# Side-chain swaps in a nanobody modelled against a Brevundimonas DUF6894 protein

Target, a DUF6894 family protein from Brevundimonas (possibly one domain): MASYHYAVTGIAPPTHLTVEAVDDRSANRDAVRFLAELLRDLAVSDCDGSGVRVEVRNAGGDLLGYAVASWSFSADMPDSDGRVPPAPELRR

Starting nanobody: DVQLVESGGGLVQPGGSLRLSCAASESTFSDSSIAWYRQGPGEQRELVAVILSDGSKFYADSVKGRFTISRDNAKNMVYLLMSNLRPEDTAVYYCNRLWRPPWGQGTQVTVSS

This is the structural model for those sequences.
Amino acid sequence: MASYHYAVTGIAPPTHLTVEAVDDRSANRDAVRFLAELLRDLAVSDCDGSGVRVEVRNAGGDLLGYAVASWSFSADMPDSDGRVPPAPELRR
Amino acid sequence: DVQLVESGGGLVQPGGSLRLSCAASESTFSDSSIAWYRQGPGEQRELVAVILSDGSKFYADSVKGRFTISRDNAKNMVYLLMSNLRPEDTAVYYCNRLWRPPWGQGTQVTVSS
Repeated sequence: MASYHYAVTGIAPPTHLTVEAVDDRSANRDAVRFLAELLRDLAVSDCDGSGVRVEVRNAGGDLLGYAVASWSFSADMPDSDGRVPPAPELRR
Repeated sequence: DVQLVESGGGLVQPGGSLRLSCAASESTFSDSSIAWYRQGPGEQRELVAVILSDGSKFYADSVKGRFTISRDNAKNMVYLLMSNLRPEDTAVYYCNRLWRPPWGQGTQVTVSS
């Protein structure tokens, strides 16, 4: 088991979590699962933001990757070719 | 529609321990991810610990190594064992699904000599 750090943004307040996983691949998979569980609950309640991002870092602070979900309604809907806007946390 | 009720708060001395309980009213509790949150005076509510439906556990950096989250699906209970308590742990503690209003009444934890 090794320690990993998730930085969760798009919810208030931004949240930092420590997770134990057997390897990097498991930590990345667990981040996707966490995002899926979070979206299940957020989709039922009123939400202030238009996206959630989970960054994954190893114990040394190295960025391994991130999982992002974003949504947009009304004037920001995708055009007819199915293209979606960039995730709000990733435009910069 | 799921009602979650917090209990087990109280006054405790620094260095002490306390176990909080989160009781659910629905039999589908085992399919839910549950988290403990806390809100200190004048502060935003912050996530403290998470237990996913598969039993995976996540902790805020401020409580790692001191707090332990667990669940008993047969009893529809989630617990937060708080050890080595500090004055800055003083807060109202809430259990809930992941950022899902409405919030319950919470249970007060006060760490003071």

The site spans a target helix and neighboring strands. The helix presents charged D30, R33, E37, R40 and D41 around hydrophobic F34 and L38, while the strands supply Y6, L17, T18 and V19. The binder's CDR1 and CDR3 loops meet the helix, and its CDR2 reaches both helix and strands.

Numbering is sequential along each chain and follows no antibody scheme. Every structure and outcome here reflects a prediction model's reading of the interface, and none is a laboratory measurement.

## Round 1: positions 53 and 98

The binder takes two swaps, S to G at position 53 and L to Y at position 98. S53 only grazes target E37, whereas L98 rests against target E37, L38 and D41 and hydrogen bonds to D41 through its backbone.

The result is a large predicted loss against the starting design, which is retained. No reliable binding arrangement emerges. Tyrosine may crowd the helix or glycine may loosen CDR2, but the effects cannot be separated.

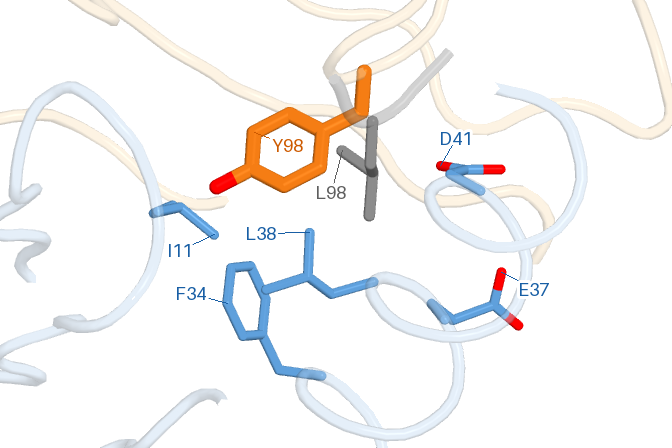
L to Y at position 98 near target E37, L38 and D41, with the old side chain gray, the new one orange and target residues blue. Each close-up shows one of several predicted models, with close polar atoms joined by dashes; the discussion ignores those that don't recur across predictions.

## Round 2: positions 33 and 100

This round pairs S to Y at position 33 with R to M at position 100. S33 hydrogen bonds to target E37, and R100 forms a salt bridge with target D41 while touching V44.

The variant comes out far behind in the prediction and is dropped. It cannot be placed confidently on the target. One possibility is that a bulky ring does not fit where serine meets the helix.

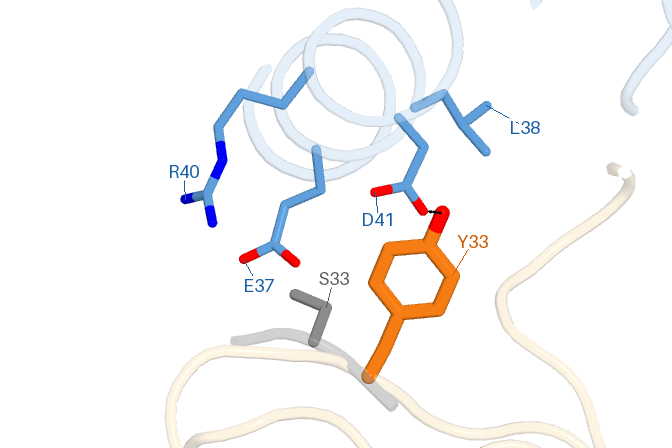
S to Y at position 33, with target E37, L38, R40 and D41.

## Round 3: positions 54 and 56

CDR2 receives D to N at position 54 and S to L at position 56. D54 makes a salt bridge with target R33, and S56 has no consistent partner.

The pair is predicted to bind better and becomes the best design so far. N54 still lies against target R33, L56 reaches target D30, and binder D61 loses its hydrogen bond to target H5. Leucine may bury more surface, and removing a negative charge near target D30 may also help, though neither swap is tested alone.

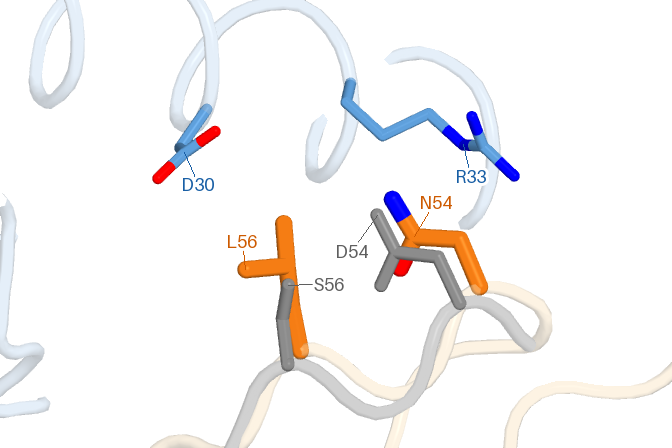
D to N at position 54 and S to L at position 56, with target D30 and R33.

## Round 4: positions 50 and 97

The swaps are V to L at position 50 and R to N at position 97. V50, in CDR2, currently makes no persistent contact, while R97, in CDR3, leans on target D41.

The combination is computed to be unfavorable and is set aside. L50 gains contact with target F34, but N97 disengages. The added packing may fail to offset the removal of a positive charge beside an acidic residue.

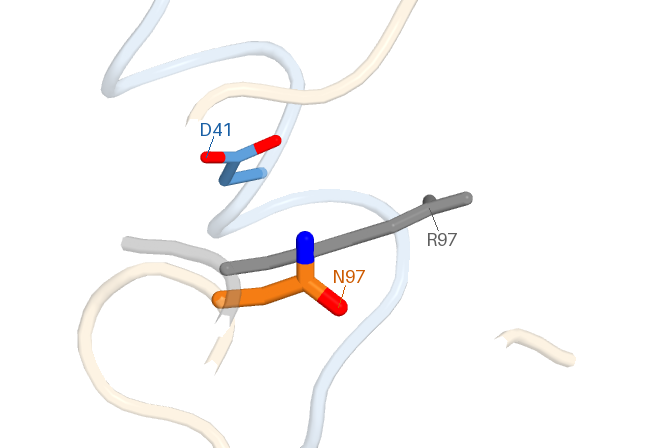
R to N at position 97, beside target D41.

## Round 5: positions 31 and 52

Here D to I at position 31 accompanies L to W at position 52. The backbone of D31 hydrogen bonds to target R40, and L52 sits against target F34 and E37.

These swaps are predicted to destabilize the complex severely, and neither is kept. The binder's placement becomes uncertain. Tryptophan may be too large for the space against the helix, although isoleucine could share the blame.

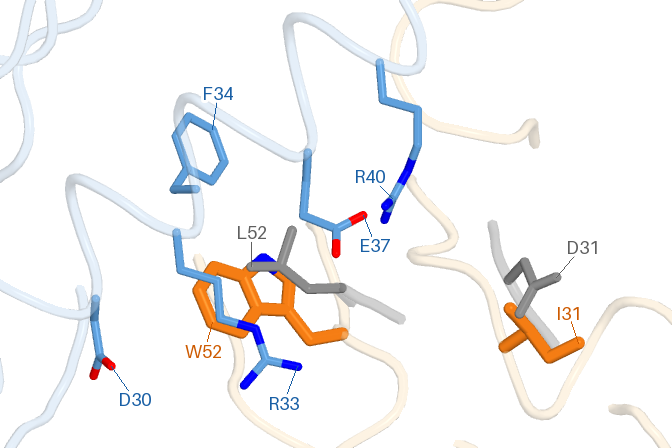
L to W at position 52 and D to I at position 31, with target R33, F34, E37 and R40.

## Round 6: position 32

A single swap, S to R at position 32, replaces a CDR1 serine that has no regular contact with the target.

It yields a predicted gain and is carried forward. R32 forms a salt bridge with target D41 and lies against target R40 despite their like charges. Binder D31 gains a salt bridge to that same R40, while binder L47 leaves target L17. The two adjacent charge pairs plausibly outweigh the repulsion between arginines.

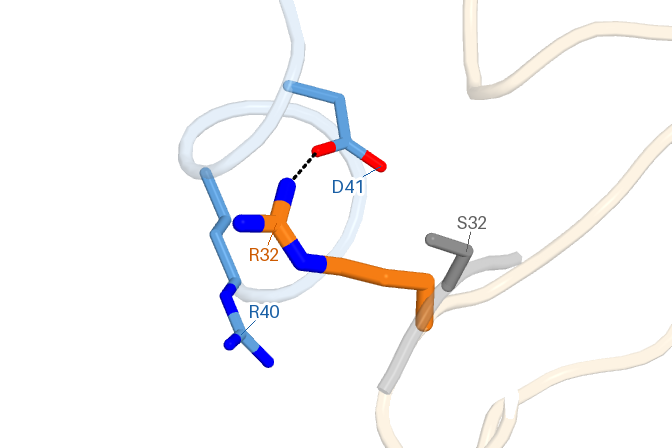
S to R at position 32, with target R40 and D41.

## Round 7: positions 99 and 100

CDR3 takes W to Y at position 99 and R to S at position 100. W99 covers target I11, T15 and L38, and R100 now rests on target D41.

The prediction is essentially unchanged, so the round 6 design stands. Y99 touches target I11, L38 and L42, while S100 only brushes D41. A different aromatic ring seems able to cover this largely hydrophobic patch.

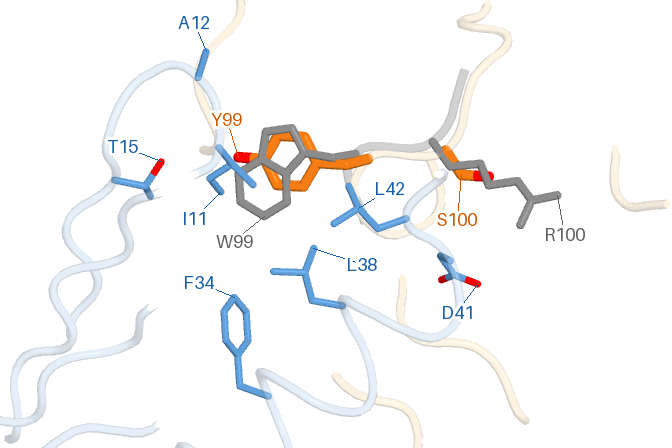
W to Y at position 99 and R to S at position 100, with target I11, T15, L38, D41 and L42.

## Round 8: position 52

The only swap is L to F at position 52, where leucine contacts target F34 and E37.

This variant is predicted to bind much worse and is discarded. F52 keeps both neighbors, but binder D31 loses its salt bridge to target R40, binder R32 loses its packing there, and binder S53 loses its hydrogen bond to target R33. The rigid ring probably shifts CDR1 and CDR2 against the helix, which would also fit the tryptophan result.

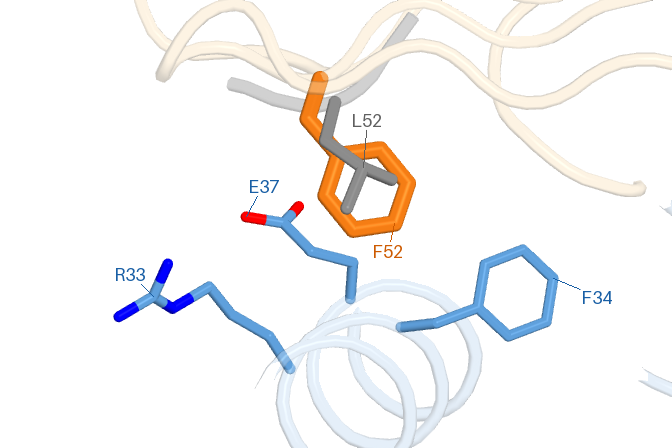
L to F at position 52, with target R33, F34 and E37.

## Round 9: positions 58 and 59

This round combines F to N at position 58 and Y to V at position 59. F58 nestles among target Y6, L17, V19 and F34, and Y59 shares a backbone-to-backbone hydrogen bond with target T18.

A large predicted loss follows, and both swaps are dropped. No dependable complex is obtained. A polar amide may suit the hydrophobic cluster poorly, or valine may remove support that tyrosine gives the binder's strand.

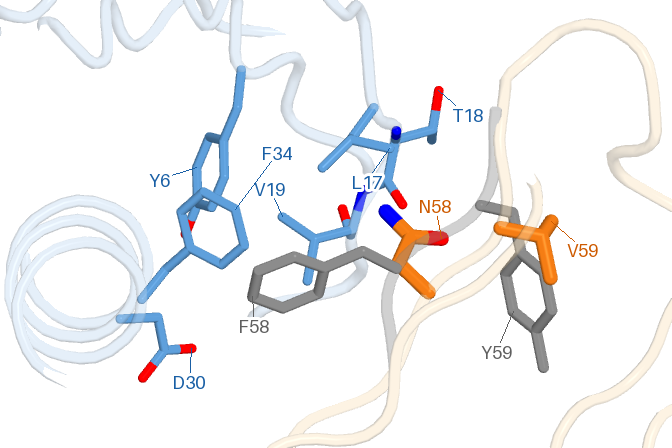
F to N at position 58 and Y to V at position 59, overlaid on the earlier design's pose, with target Y6, L17, T18, V19 and F34.

## Round 10: position 97

The swap R to N at position 97 now appears alone, replacing the arginine that lies against target D41.

It comes out behind the best design so far in the prediction and is not kept. N97 still touches target D41, and binder L47, S53 and L98 even gain interactions, so the contacts do not explain the result. Lost electrostatic attraction to the acidic helix face is a reasonable guess.

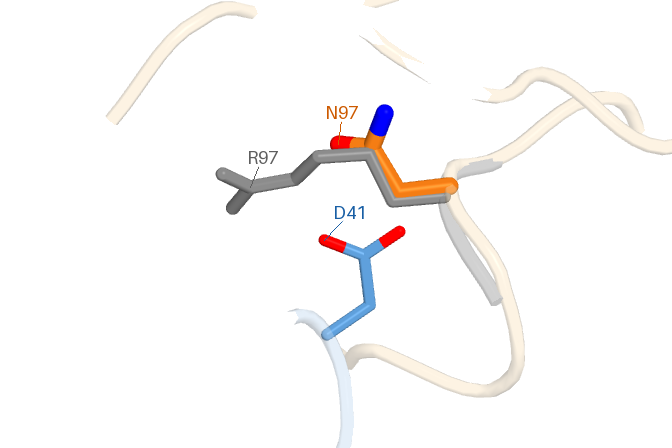
R to N at position 97, with target D41.

## Round 11: positions 53 and 58

The swaps are S to T at position 53 and F to L at position 58. S53 hydrogen bonds to target R33 and E37, and F58 contacts target Y6, L17, V19 and F34.

Together they are predicted to stabilize the complex, giving a new best design so far. T53 keeps both bonds and adds packing and a backbone hydrogen bond to target E37. L58 retains the ring's partners, while binder L47 and L56 reach target L17 and V19, respectively. Threonine's methyl group may steady the loop, and the smaller leucine may let its neighbors approach, but the credit cannot be divided.

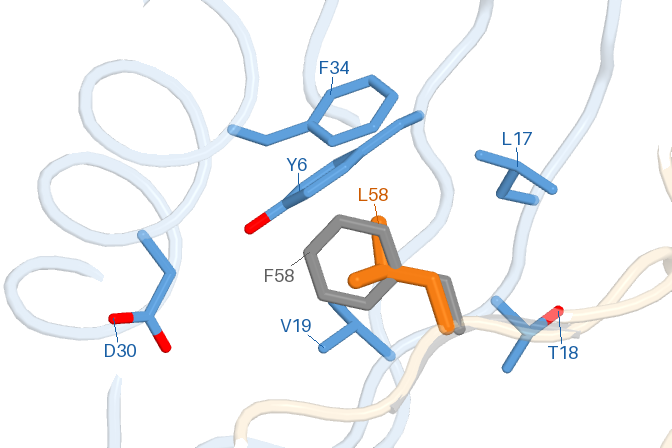
F to L at position 58, with target Y6, L17, V19 and F34.

## Round 12: positions 52 and 58

Next come L to I at position 52 and L to G at position 58. L52 touches target F34 and E37, and L58 meets target Y6, L17, V19 and F34.

The variant comes out about level in the prediction, leaving the round 11 design in place. I52 keeps target F34, and G58 merely skims the strand. Binder D31 and T53 lose some interactions, while binder V50 gains target F34 and binder L98 gains a backbone bond to target D41. These may compensate, but the contacts do not fully explain why losing a whole side chain costs so little.

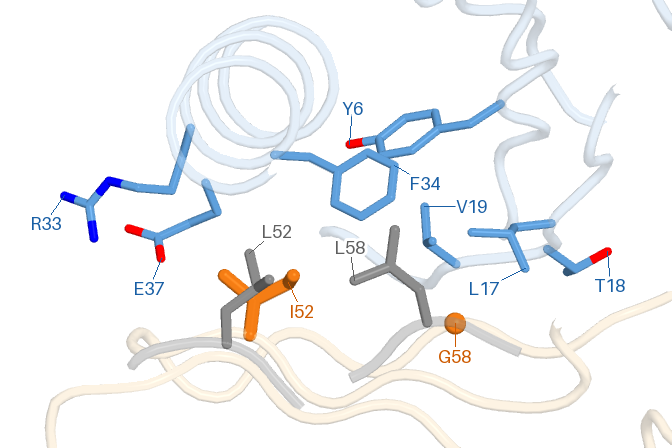
L to G at position 58 and L to I at position 52, with target L17, T18, V19, F34 and E37.

## Round 13: positions 97 and 98

This round joins R to E at position 97 with L to I at position 98. R97 contacts target D41, and L98 lies on target E37 and L38.

The pair is computed to be unfavorable and is left behind. E97 places a negative charge beside target D41, I98 touches only target L38, and binder D31, R32 and T53 each lose an interaction. Charge repulsion is a likely contributor, though isoleucine's branching may also matter.

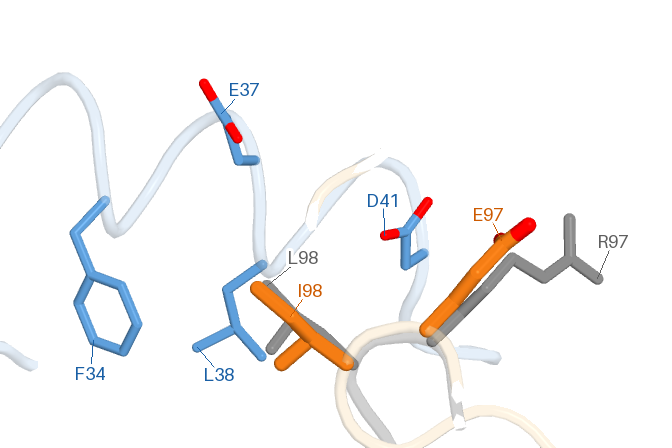
L to I at position 98 and R to E at position 97, with target E37, L38 and D41.

## Round 14: position 31

The swap is D to E at position 31. D31 holds target R40 through a backbone hydrogen bond and a salt bridge.

Predicted binding stays about the same, and aspartate is retained. E31 keeps only the backbone bond, suggesting that this salt bridge contributes little.

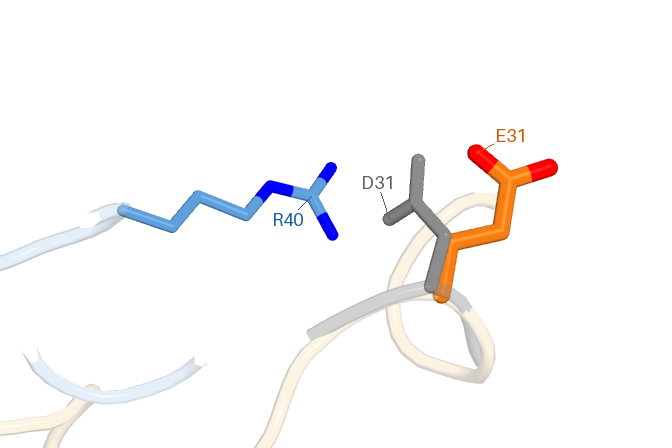
D to E at position 31, beside target R40.

## Round 15: position 100

Here R to S at position 100 is tried by itself. R100 rests on target D41 and hydrogen bonds to its backbone.

The swap is computed to be neutral and is not adopted. S100 makes both kinds of contact, so arginine's length and charge appear dispensable, consistent with round 7.

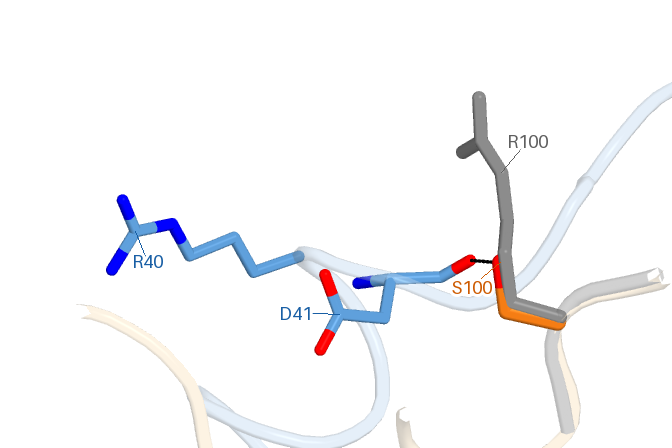
R to S at position 100, with target R40 and D41.

## Round 16: positions 52 and 59

The binder takes L to I at position 52 and Y to F at position 59. L52 contacts target F34 and E37, and the Y59 backbone pairs with that of target T18.

Neither a gain nor a loss is predicted, and the best design so far is unchanged. I52 touches target R33, F34 and E37, and F59 preserves the backbone bond, although binder T53 loses its packing and backbone bond to target E37. Both swaps roughly conserve size, which probably explains the tolerance.

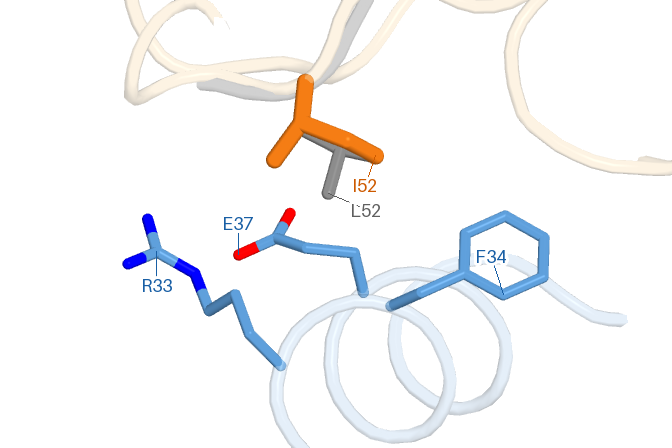
L to I at position 52, with target R33, F34 and E37.

## The resulting design

The overall best is the round 11 design: DVQLVESGGGLVQPGGSLRLSCAASESTFSDRSIAWYRQGPGEQRELVAVILTNGLKLYADSVKGRFTISRDNAKNMVYLLMSNLRPEDTAVYYCNRLWRPPWGQGTQVTVSS

It carries S to R at position 32, S to T at 53, D to N at 54, S to L at 56 and F to L at 58. It is predicted to bind far better than the start, with a confidently modelled interface.

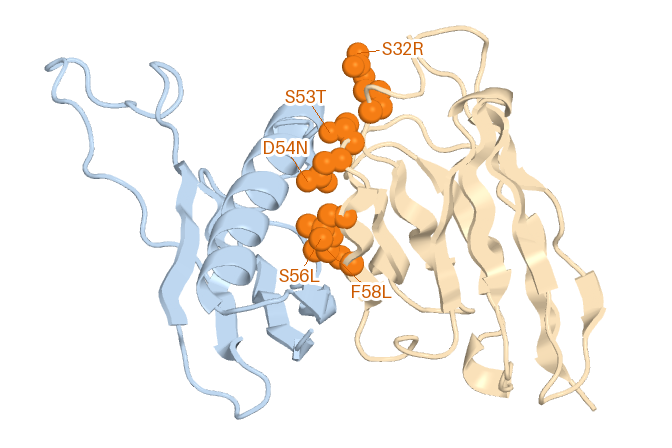
The whole final complex, with the target pale blue, the binder pale orange and side chains that differ from the start as orange spheres.

## What this target wants from a binder

The predictions favor compact side chains against the target helix. Binder position 52 suits leucine or isoleucine on target F34. Nearby, T53 with L58, and N54 with L56, are favored as pairs. Position 58 meets a hydrophobic cluster, yet glycine is tolerated there alongside I52, so bulk appears optional.

Near target R40 and D41, the predictions favor arginine at binder positions 32 and 97, each supported by a single swap, although the R32 salt bridge is absent from the final model. Binder L98 and an aromatic residue at 99 cover target L38, while tyrosine or phenylalanine at 59 preserves backbone pairing with target T18. Position 31 accepts either acidic residue, and position 100 accepts serine.

The clearest things to avoid are an aromatic ring at binder position 52 and loss of the positive charge at 97. Tyrosine at 33 or 98, and asparagine at 58 with valine at 59, also warrant caution, though their large predicted losses come only from paired swaps.